Student: The target is the Co2+/Mg2+ efflux protein ApaG from Bacteroidota: MPMTSDLSSKVTEGIRVNVRCTYVHDESSPRHHYFLFAYKISIINESPFPVQLLRRCWHITDGYGQKREVKGKGVIGKQPHIPPGQSHEYVSGVDFTGPIGRMQGHYIMKRTTDNSLLKVEIPPFVLCYPFLNN

The starting nanobody, numbered sequentially along its chain, is: EVQLVESGGGLVQPGGSLRLSCAASGRTLSDYSIGWFRQAPGKGRELVASIRWSSGKAYYPDSVEGRFTISRDNAKRMVYLQMNSLRAEDTAVYYCAARSTTPEGPLWGYWGQGTQVTVSS

Structure prediction before any mutation:
């Protein structure tokens, strides 16, 4: 069974971002230094305004302290419109050469009624190989 | 934006060998890992090997014995799965799949049609 991490949640100007992540046991190889994690993101528009997700920016730290930044258009090849009271959900993944990593970042969204831009924060979360000894 | 076509499946006796091929096309294969999955009747899909296109580095899940070897030919845009010492439990449909190596790409978002491997005396 895959293990489920705790929910991480953050709200920016009425836009809620929820993240759950899990270690993908059957697609990882710890002895070859390959640790695959899946993360599921739910973006819930709790504001009165429609928004469109335009870009994402990730700051990723691996288990050796090496940092990288990933920017791009959309998520999973899409720039979804999220009306008030609606949500958008997707699954993606990340691999590390070590058993622990961190991700945090933000989306750039547009309020389509007035074309203003929002920086919507993604809650920081840790990706951890669950079989480390306690 | 990645297309995958498998070939090389068939009927083989226990202890035999078989090589599966996956023709991969797409503008930026270097942004992908290619994997082989199998699905036996009544079971979920199971990764048996993957290879990062850019480096050629192969990974095998810890649950898989070292009877299988994945490789790629950059010039021919081909990925191979060499299967040796085949057993009846290796009988499955084998799928080639691609995963983006960058975050916010799909987890194994591109799949071939599958090729049947049957290990039977």
């Amino acid at each position: 069974m895959p293990m489920t991490s705790d929910l991480s949640s953050k709200v920016t100007e009425g836009i809620r971002v929820n993240v759950r992540c899990t270690y993908v046991h059957d697609e990882s190889s710890p002895r070859h230094h390959y640790f695959l994690f899946a993360y599921k993101i739910s973006i819930i528009n709790e504001s009165p305004f429609p928004v469109q997700l335009l870009r994402r920016c990730w700051h990723i730290t691996d288990g050796y302290g090496q940092k990288r930044e990933v920017k791009g258009k959309g998520v999973i090849g899409k720039q979804p419109h999220i009306p008030p009271g609606q949500s958008h959900e997707y699954v993606s993944g990340v691999d590390f050469t070590g058993p622990i990593g961190r991700m945090q970042g933000h989306y750039i969204m547009k309020r389509t009624t007035d074309n203003s831009l929002l920086k919507v924060e993604i809650p920081p979360f840790v990706l951890c190989y669950p079989f480390l000894n306690n | 934006e990645v297309q995958l076509v498998e070939s090389g499946g068939g009927l083989v006796q226990p202890g035999g060998s078989l090589r599966l091929s996956c023709a991969a096309s797409g503008r930026t294969l270097s942004d992908y890992s290619i994997g082989w999955f199998r699905q036996a009747p009544g079971k979920g899909r199971e990764l048996v090997a993957s290879i990062r296109w850019s480096s050629g580095k192969a990974y095998y899940p810890d649950s898989v014995e070292g009877r299988f070897t994945i490789s790629r030919d950059n010039a021919k845009r081909m990925v191979y799965l060499q299967m040796n010492s085949l057993r009846a439990e290796d009988t499955a449909v084998y799928y080639c799949a691609a995963r983006s190596t960058t975050p916010e790409g799909p987890l194994w978002g591109y799949w071939g049609q599958g090729t049947q491997v049957t290990v039977s005396s």

Tutor: The structures and outcomes here are predictions from a structural model, plausible but unconfirmed by measurement.

Student: What happens with R99→M, G105→L and W108→V in the binder's CDR3?

Tutor: R99 forms a salt bridge with target D95, hydrogen-bonds to Y34 and rests on L36. G105's backbone bonds to target S92, and W108 bonds to target E27. The calculation strongly disfavors this variant and finds no reliable pose. Lost polar bonds or crowding at the glycine could be responsible.

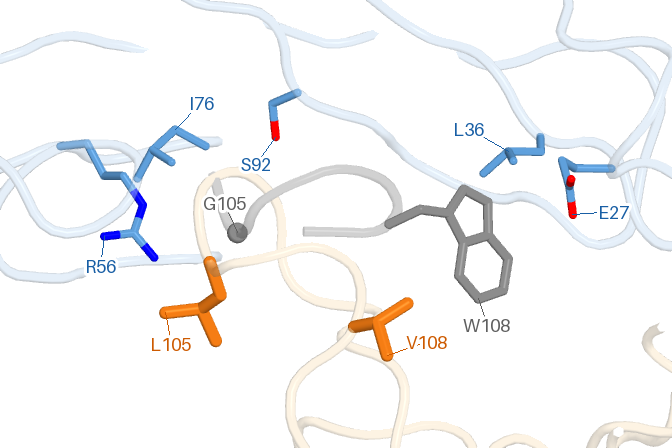
G105→L and W108→V near target E27, L36 and S92, with old side chains gray, new ones orange and target residues blue. In every panel, a dashed line is a polar contact in that particular model; only those that persist from model to model count as bonds in the text.

Student: How about Y59→M, E104→W and W108→R?

Tutor: Y59, in CDR2, lies against target Y34, and W108 bonds to E27. E104 hydrogen-bonds to target Y39, W58 and Y90, leans on R56, and uses its backbone to hold Y39, I76 and S92. This variant is heavily disfavored too, with no dependable pose. Tryptophan probably cannot replace a carboxylate surrounded by hydrogen-bond donors, though the other swaps may contribute.

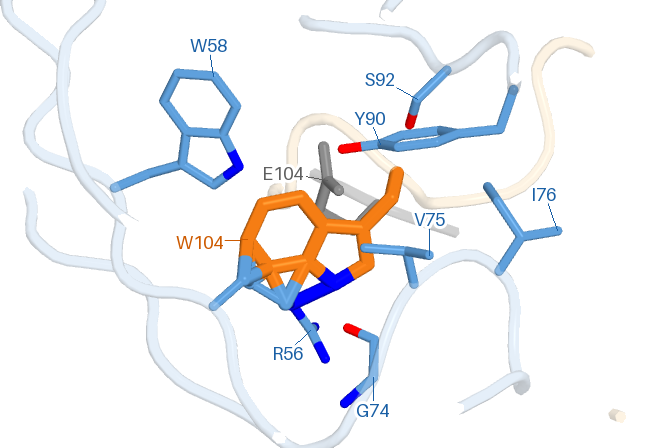
E104→W among target R56, W58, I76 and Y90.

Student: And S33→V with E104→D?

Tutor: S33, in CDR1, has no consistent target contact, while E104 occupies that donor-rich pocket. The calculation favors the pair, which becomes the working design. D104 keeps the hydrogen bonds and trades packing on target Y39 for V75, and binder P103 gains contact with target W58. V33 stays off the interface, so a better fit of the shorter acid is plausible but untested alone.

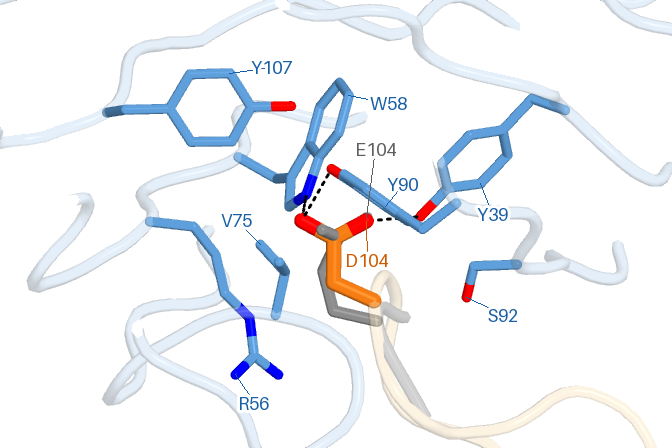
E104→D with target Y39, R56, W58, V75 and Y90.

Student: What do P103→Q and L107→N do?

Tutor: P103 nestles against target W58, I60, V70 and M103, with its backbone bonded to R56. L107 rests on target S92. The variant is strongly disfavored, and its placement is uncertain. Polar amides likely substitute poorly for these nonpolar side chains, and losing proline may loosen the loop.

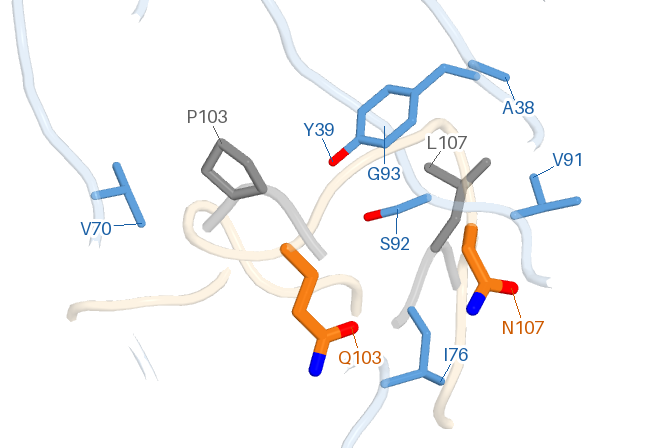
P103→Q and L107→N laid onto the earlier pose, near target A38, V70 and S92.

Student: Suppose we take S55→D, P103→G and D104→E.

Tutor: S55, in CDR2, makes no lasting contact, P103 covers the hydrophobic patch, and D104 fills the polar pocket. The calculation disfavors this by a wide margin, with no trustworthy pose. Glutamate is accommodated in the starting design, so I suspect the glycine, which gives up both packing and rigidity.

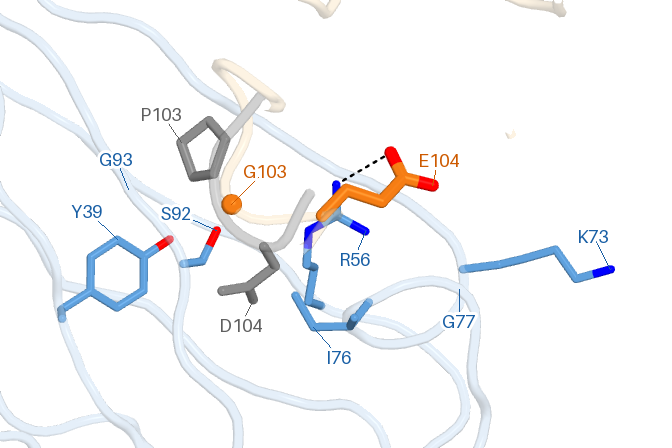
D104→E and P103→G near target Y39, R56, I76 and S92.

Student: What about S55→T and K57→R, both in CDR2?

Tutor: S55 is off the interface and K57 only grazes target H32. The pair is disfavored. Neither new residue engages the target steadily, but the pose shifts. P103 gains target V94, while the binder loses R99's salt bridge to D95, Y59's contact with Y34 and L107's with S92. Those losses may explain the outcome, but the cause of the shift is unclear.

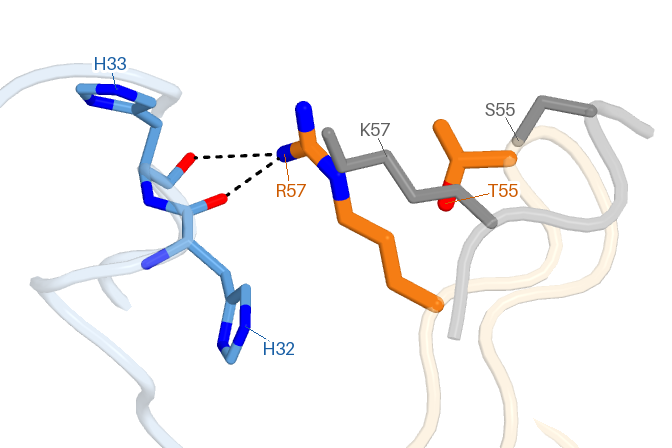
K57→R and S55→T near target H32 and H33.

Student: How do Y59→R and D104→S fare?

Tutor: Y59 packs against target Y34, and D104's side chain bonds to target Y39, W58 and Y90. The calculation strongly disfavors them. R59 still meets Y34, and S104 keeps most bonds but loses the side-chain bond to Y39 and the packing on W58. Removing the negative charge beside target R56 may cost more than those modest changes suggest.

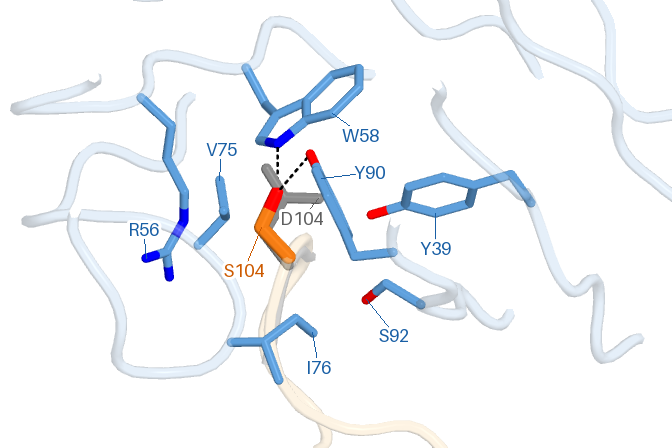
D104→S with target Y39, R56, W58 and Y90.

Student: And K57→S, D104→T and L107→F?

Tutor: K57 brushes target H32, D104 holds the pocket, and L107 touches target S92. The combination is sharply disfavored, without a credible pose. Threonine is neutral and branched, so it may suit the pocket poorly. This says little about the other swaps individually.

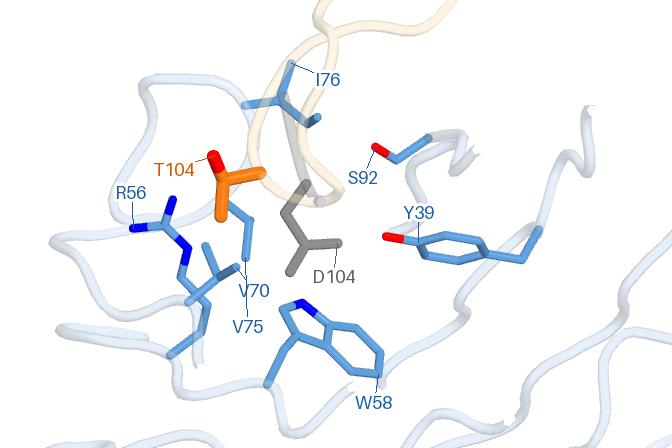
D104→T near target Y39, R56, W58 and V75.

Student: What comes of R99→L with L107→Y?

Tutor: R99 engages target D95, Y34 and L36, and L107 lies on S92. This variant is strongly disfavored by the calculation. Y107 actually spreads over target A38, V91, S92 and G93 and bonds to E27, but L99 retains only L36. Losing arginine's salt bridge and hydrogen bond probably outweighs the added packing.

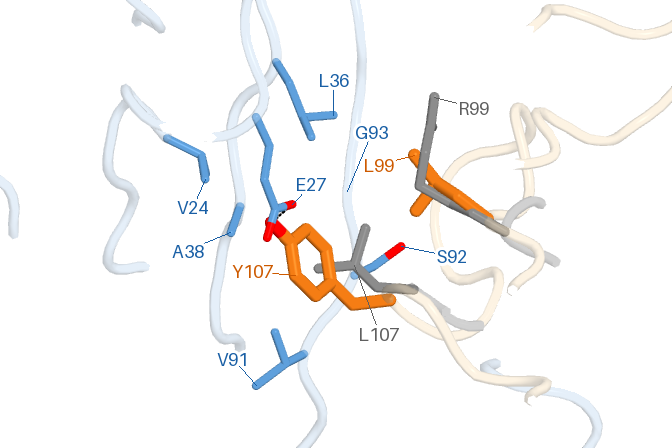
L107→Y and R99→L near target E27, L36, A38 and G93.

Student: How about P106→V and L107→R?

Tutor: P106 skims target I76, and L107 sits on target S92. The calculation disfavors the change. V106 grazes target I76 and G77, and R107 hardly reaches G93. P103 gains target V94, but binder L47, Y59 and G105 let go of target E27, Y34 and S92, respectively. A long, charged side chain seems ill suited to lying across these strands.

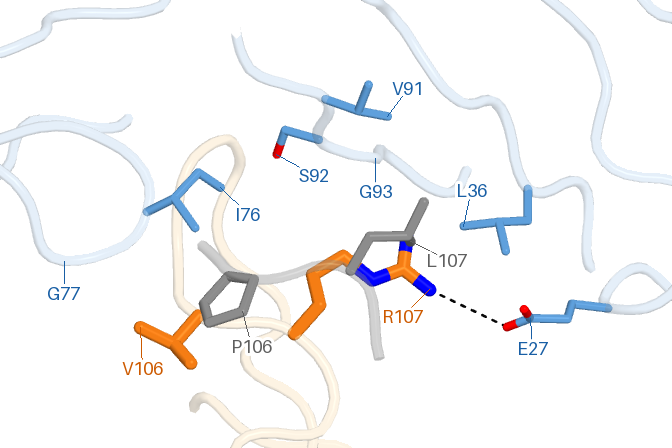
L107→R and P106→V near target I76, G77, S92 and G93.

Student: What if we combine R99→N and D104→W?

Tutor: R99 pairs with target D95, and D104 bonds to target Y39, W58 and Y90. The result is heavily disfavored, and no convincing pose emerges. Asparagine cannot form the salt bridge, and tryptophan is probably too bulky for the pocket.

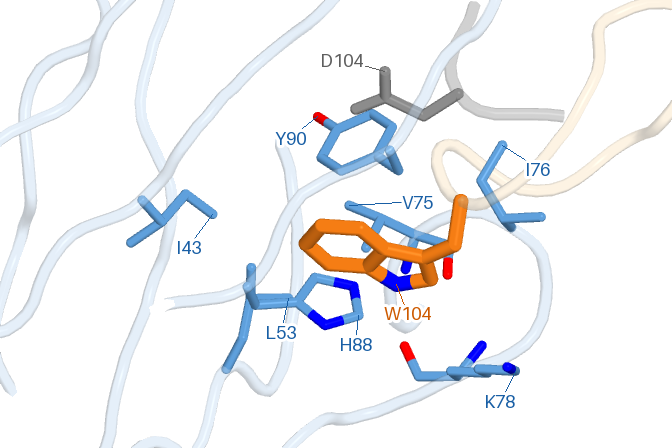
D104→W laid onto the earlier pose, near target V75, I76 and Y90.

Student: And Y59→W with P103→F?

Tutor: Y59 contacts target Y34, and P103 fits against target W58, I60, V70 and M103. These swaps are disfavored. W59 extends its packing to target S29 and H32 and bonds to H32's backbone, but F103 only brushes R56 and V70. Binder D104 gains a salt bridge with R56 while losing Y39 and V75. The patch appears to need proline's compact shape, and hydrophobicity alone seems insufficient.

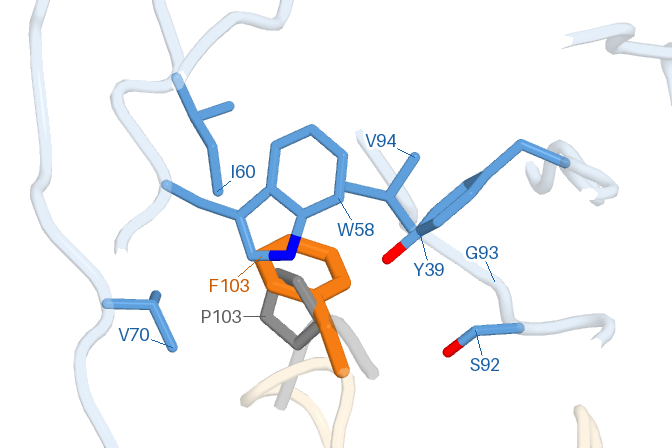
P103→F near target W58, I60 and V70.

Student: What about K57→A, R99→F and P103→L?

Tutor: K57 is barely in reach of target H32, R99 pairs with target D95, and P103 occupies the hydrophobic patch. The calculation strongly disfavors the set and cannot place it reliably. Phenylalanine offers D95 no countercharge and leucine lacks proline's backbone constraint, so either could be at fault.

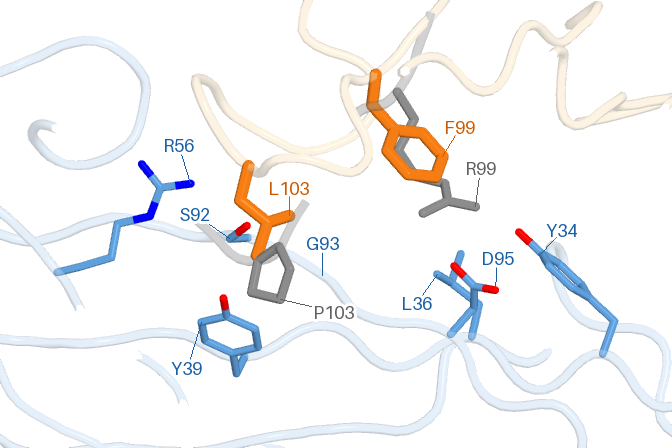
P103→L and R99→F laid onto the earlier pose, near target Y34, R56 and D95.

Student: How does the binder take R52→K, T102→D and D104→F?

Tutor: R52, in CDR2, also forms a salt bridge with target D95. T102 lightly touches target R56, V70 and S92, and D104 sits in the pocket. This variant is greatly disfavored, with its pose unresolved. Lysine preserves the charge, whereas phenylalanine removes D104's side-chain hydrogen bonds, making it the likelier culprit.

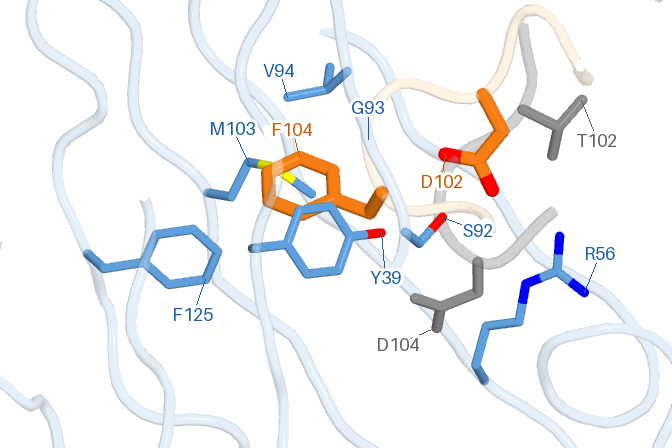
D104→F and T102→D laid onto the earlier pose, near target Y39, R56 and S92.

Student: What happens with S30→N, P106→A and W108→Y?

Tutor: S30, in CDR1, has no steady contact, P106 grazes target I76, and W108 both packs against and bonds to target E27. The variant is favored by the calculation and becomes the working design. N30 stays clear of the target, A106 still grazes I76, and Y108 keeps the packing without the hydrogen bond. These contacts don't explain the gain.

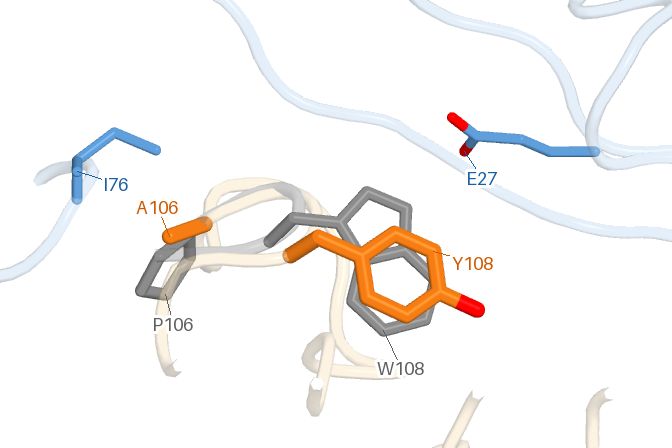
W108→Y and P106→A beside target E27 and I76.

Student: And P103→F with D104→E?

Tutor: P103 lies on its hydrophobic patch, and D104 has its hydrogen bonds plus, in this design, a salt bridge with target R56. The calculation strongly disfavors the pair. The binder adopts a different pose, with F103 over target V24, L36, A38 and V91 through G93, and E104 reaching only I76 and S92. Phenylalanine again misses proline's site, and the longer acid may compound the mismatch.

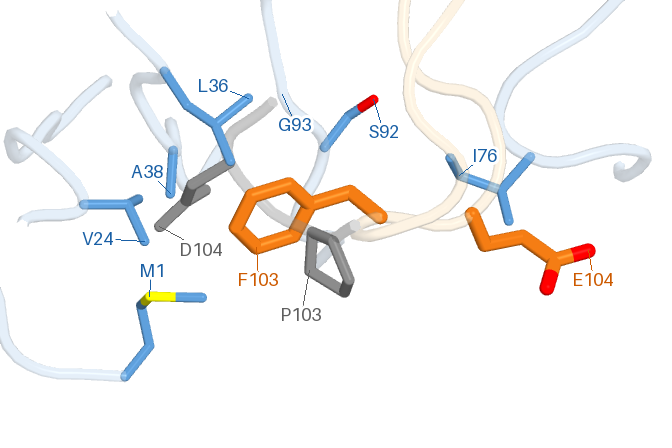
P103→F and D104→E near target L36, A38, I76 and S92, with the old binder laid onto the new pose.

Student: What about L107→F and Y108→W?

Tutor: L107 now covers target A38, S92 and G93, and Y108 rests against target E27. The calculation favors this variant, so it becomes the working design. F107 adds target L36 and V91, and W108 restores the bond to E27, although binder Y60 loses its backbone bond to target S29. A flat ring likely suits that strand surface, but the swaps share the credit. The earlier variants with a ring at 107 also remove R99 or D104, which may mask a benefit.

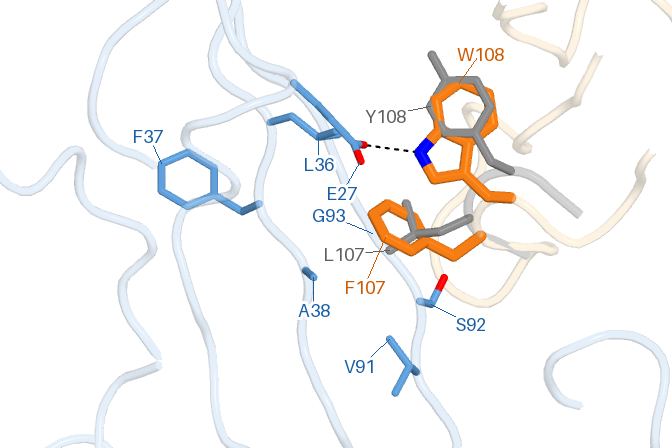
L107→F and Y108→W with target E27, L36, A38, V91 and G93.

Student: Which design comes out best overall?

Tutor: That one, which carries S30→N, S33→V, E104→D, P106→A and L107→F. It is strongly favored over the start, with a confidently predicted interface: EVQLVESGGGLVQPGGSLRLSCAASGRTLNDYVIGWFRQAPGKGRELVASIRWSSGKAYYPDSVEGRFTISRDNAKRMVYLQMNSLRAEDTAVYYCAARSTTPDGAFWGYWGQGTQVTVSS

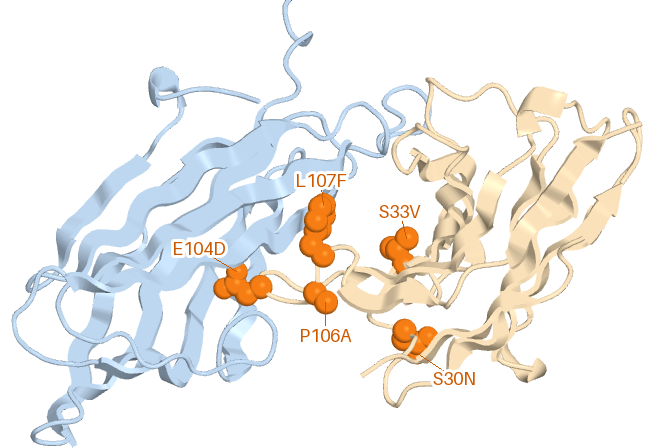
The final complex, with the target pale blue, the binder pale orange and side chains that differ from the start as orange spheres.

Student: So what does this target want from a binder?

Tutor: The predictions favor an interface centered on CDR3. They point to a short acid at 104 for target Y39, W58 and Y90, beside R56, and proline at 103 for target W58, I60, V70 and M103. Glycine at 105 supplies a backbone bond to target S92, phenylalanine at 107 covers target L36, A38 and V91 through G93, and an aromatic at 108 meets target E27.

Around that core, the favored designs keep binder R52 and R99 paired with target D95, Y59 against target Y34, and framework D62 paired with target R31. Because the swaps come in groups, these preferences are inferences. The predictions argue against neutral or bulky residues at 104, replacing P103, removing the charge at 99, and putting amide or charged side chains at 107.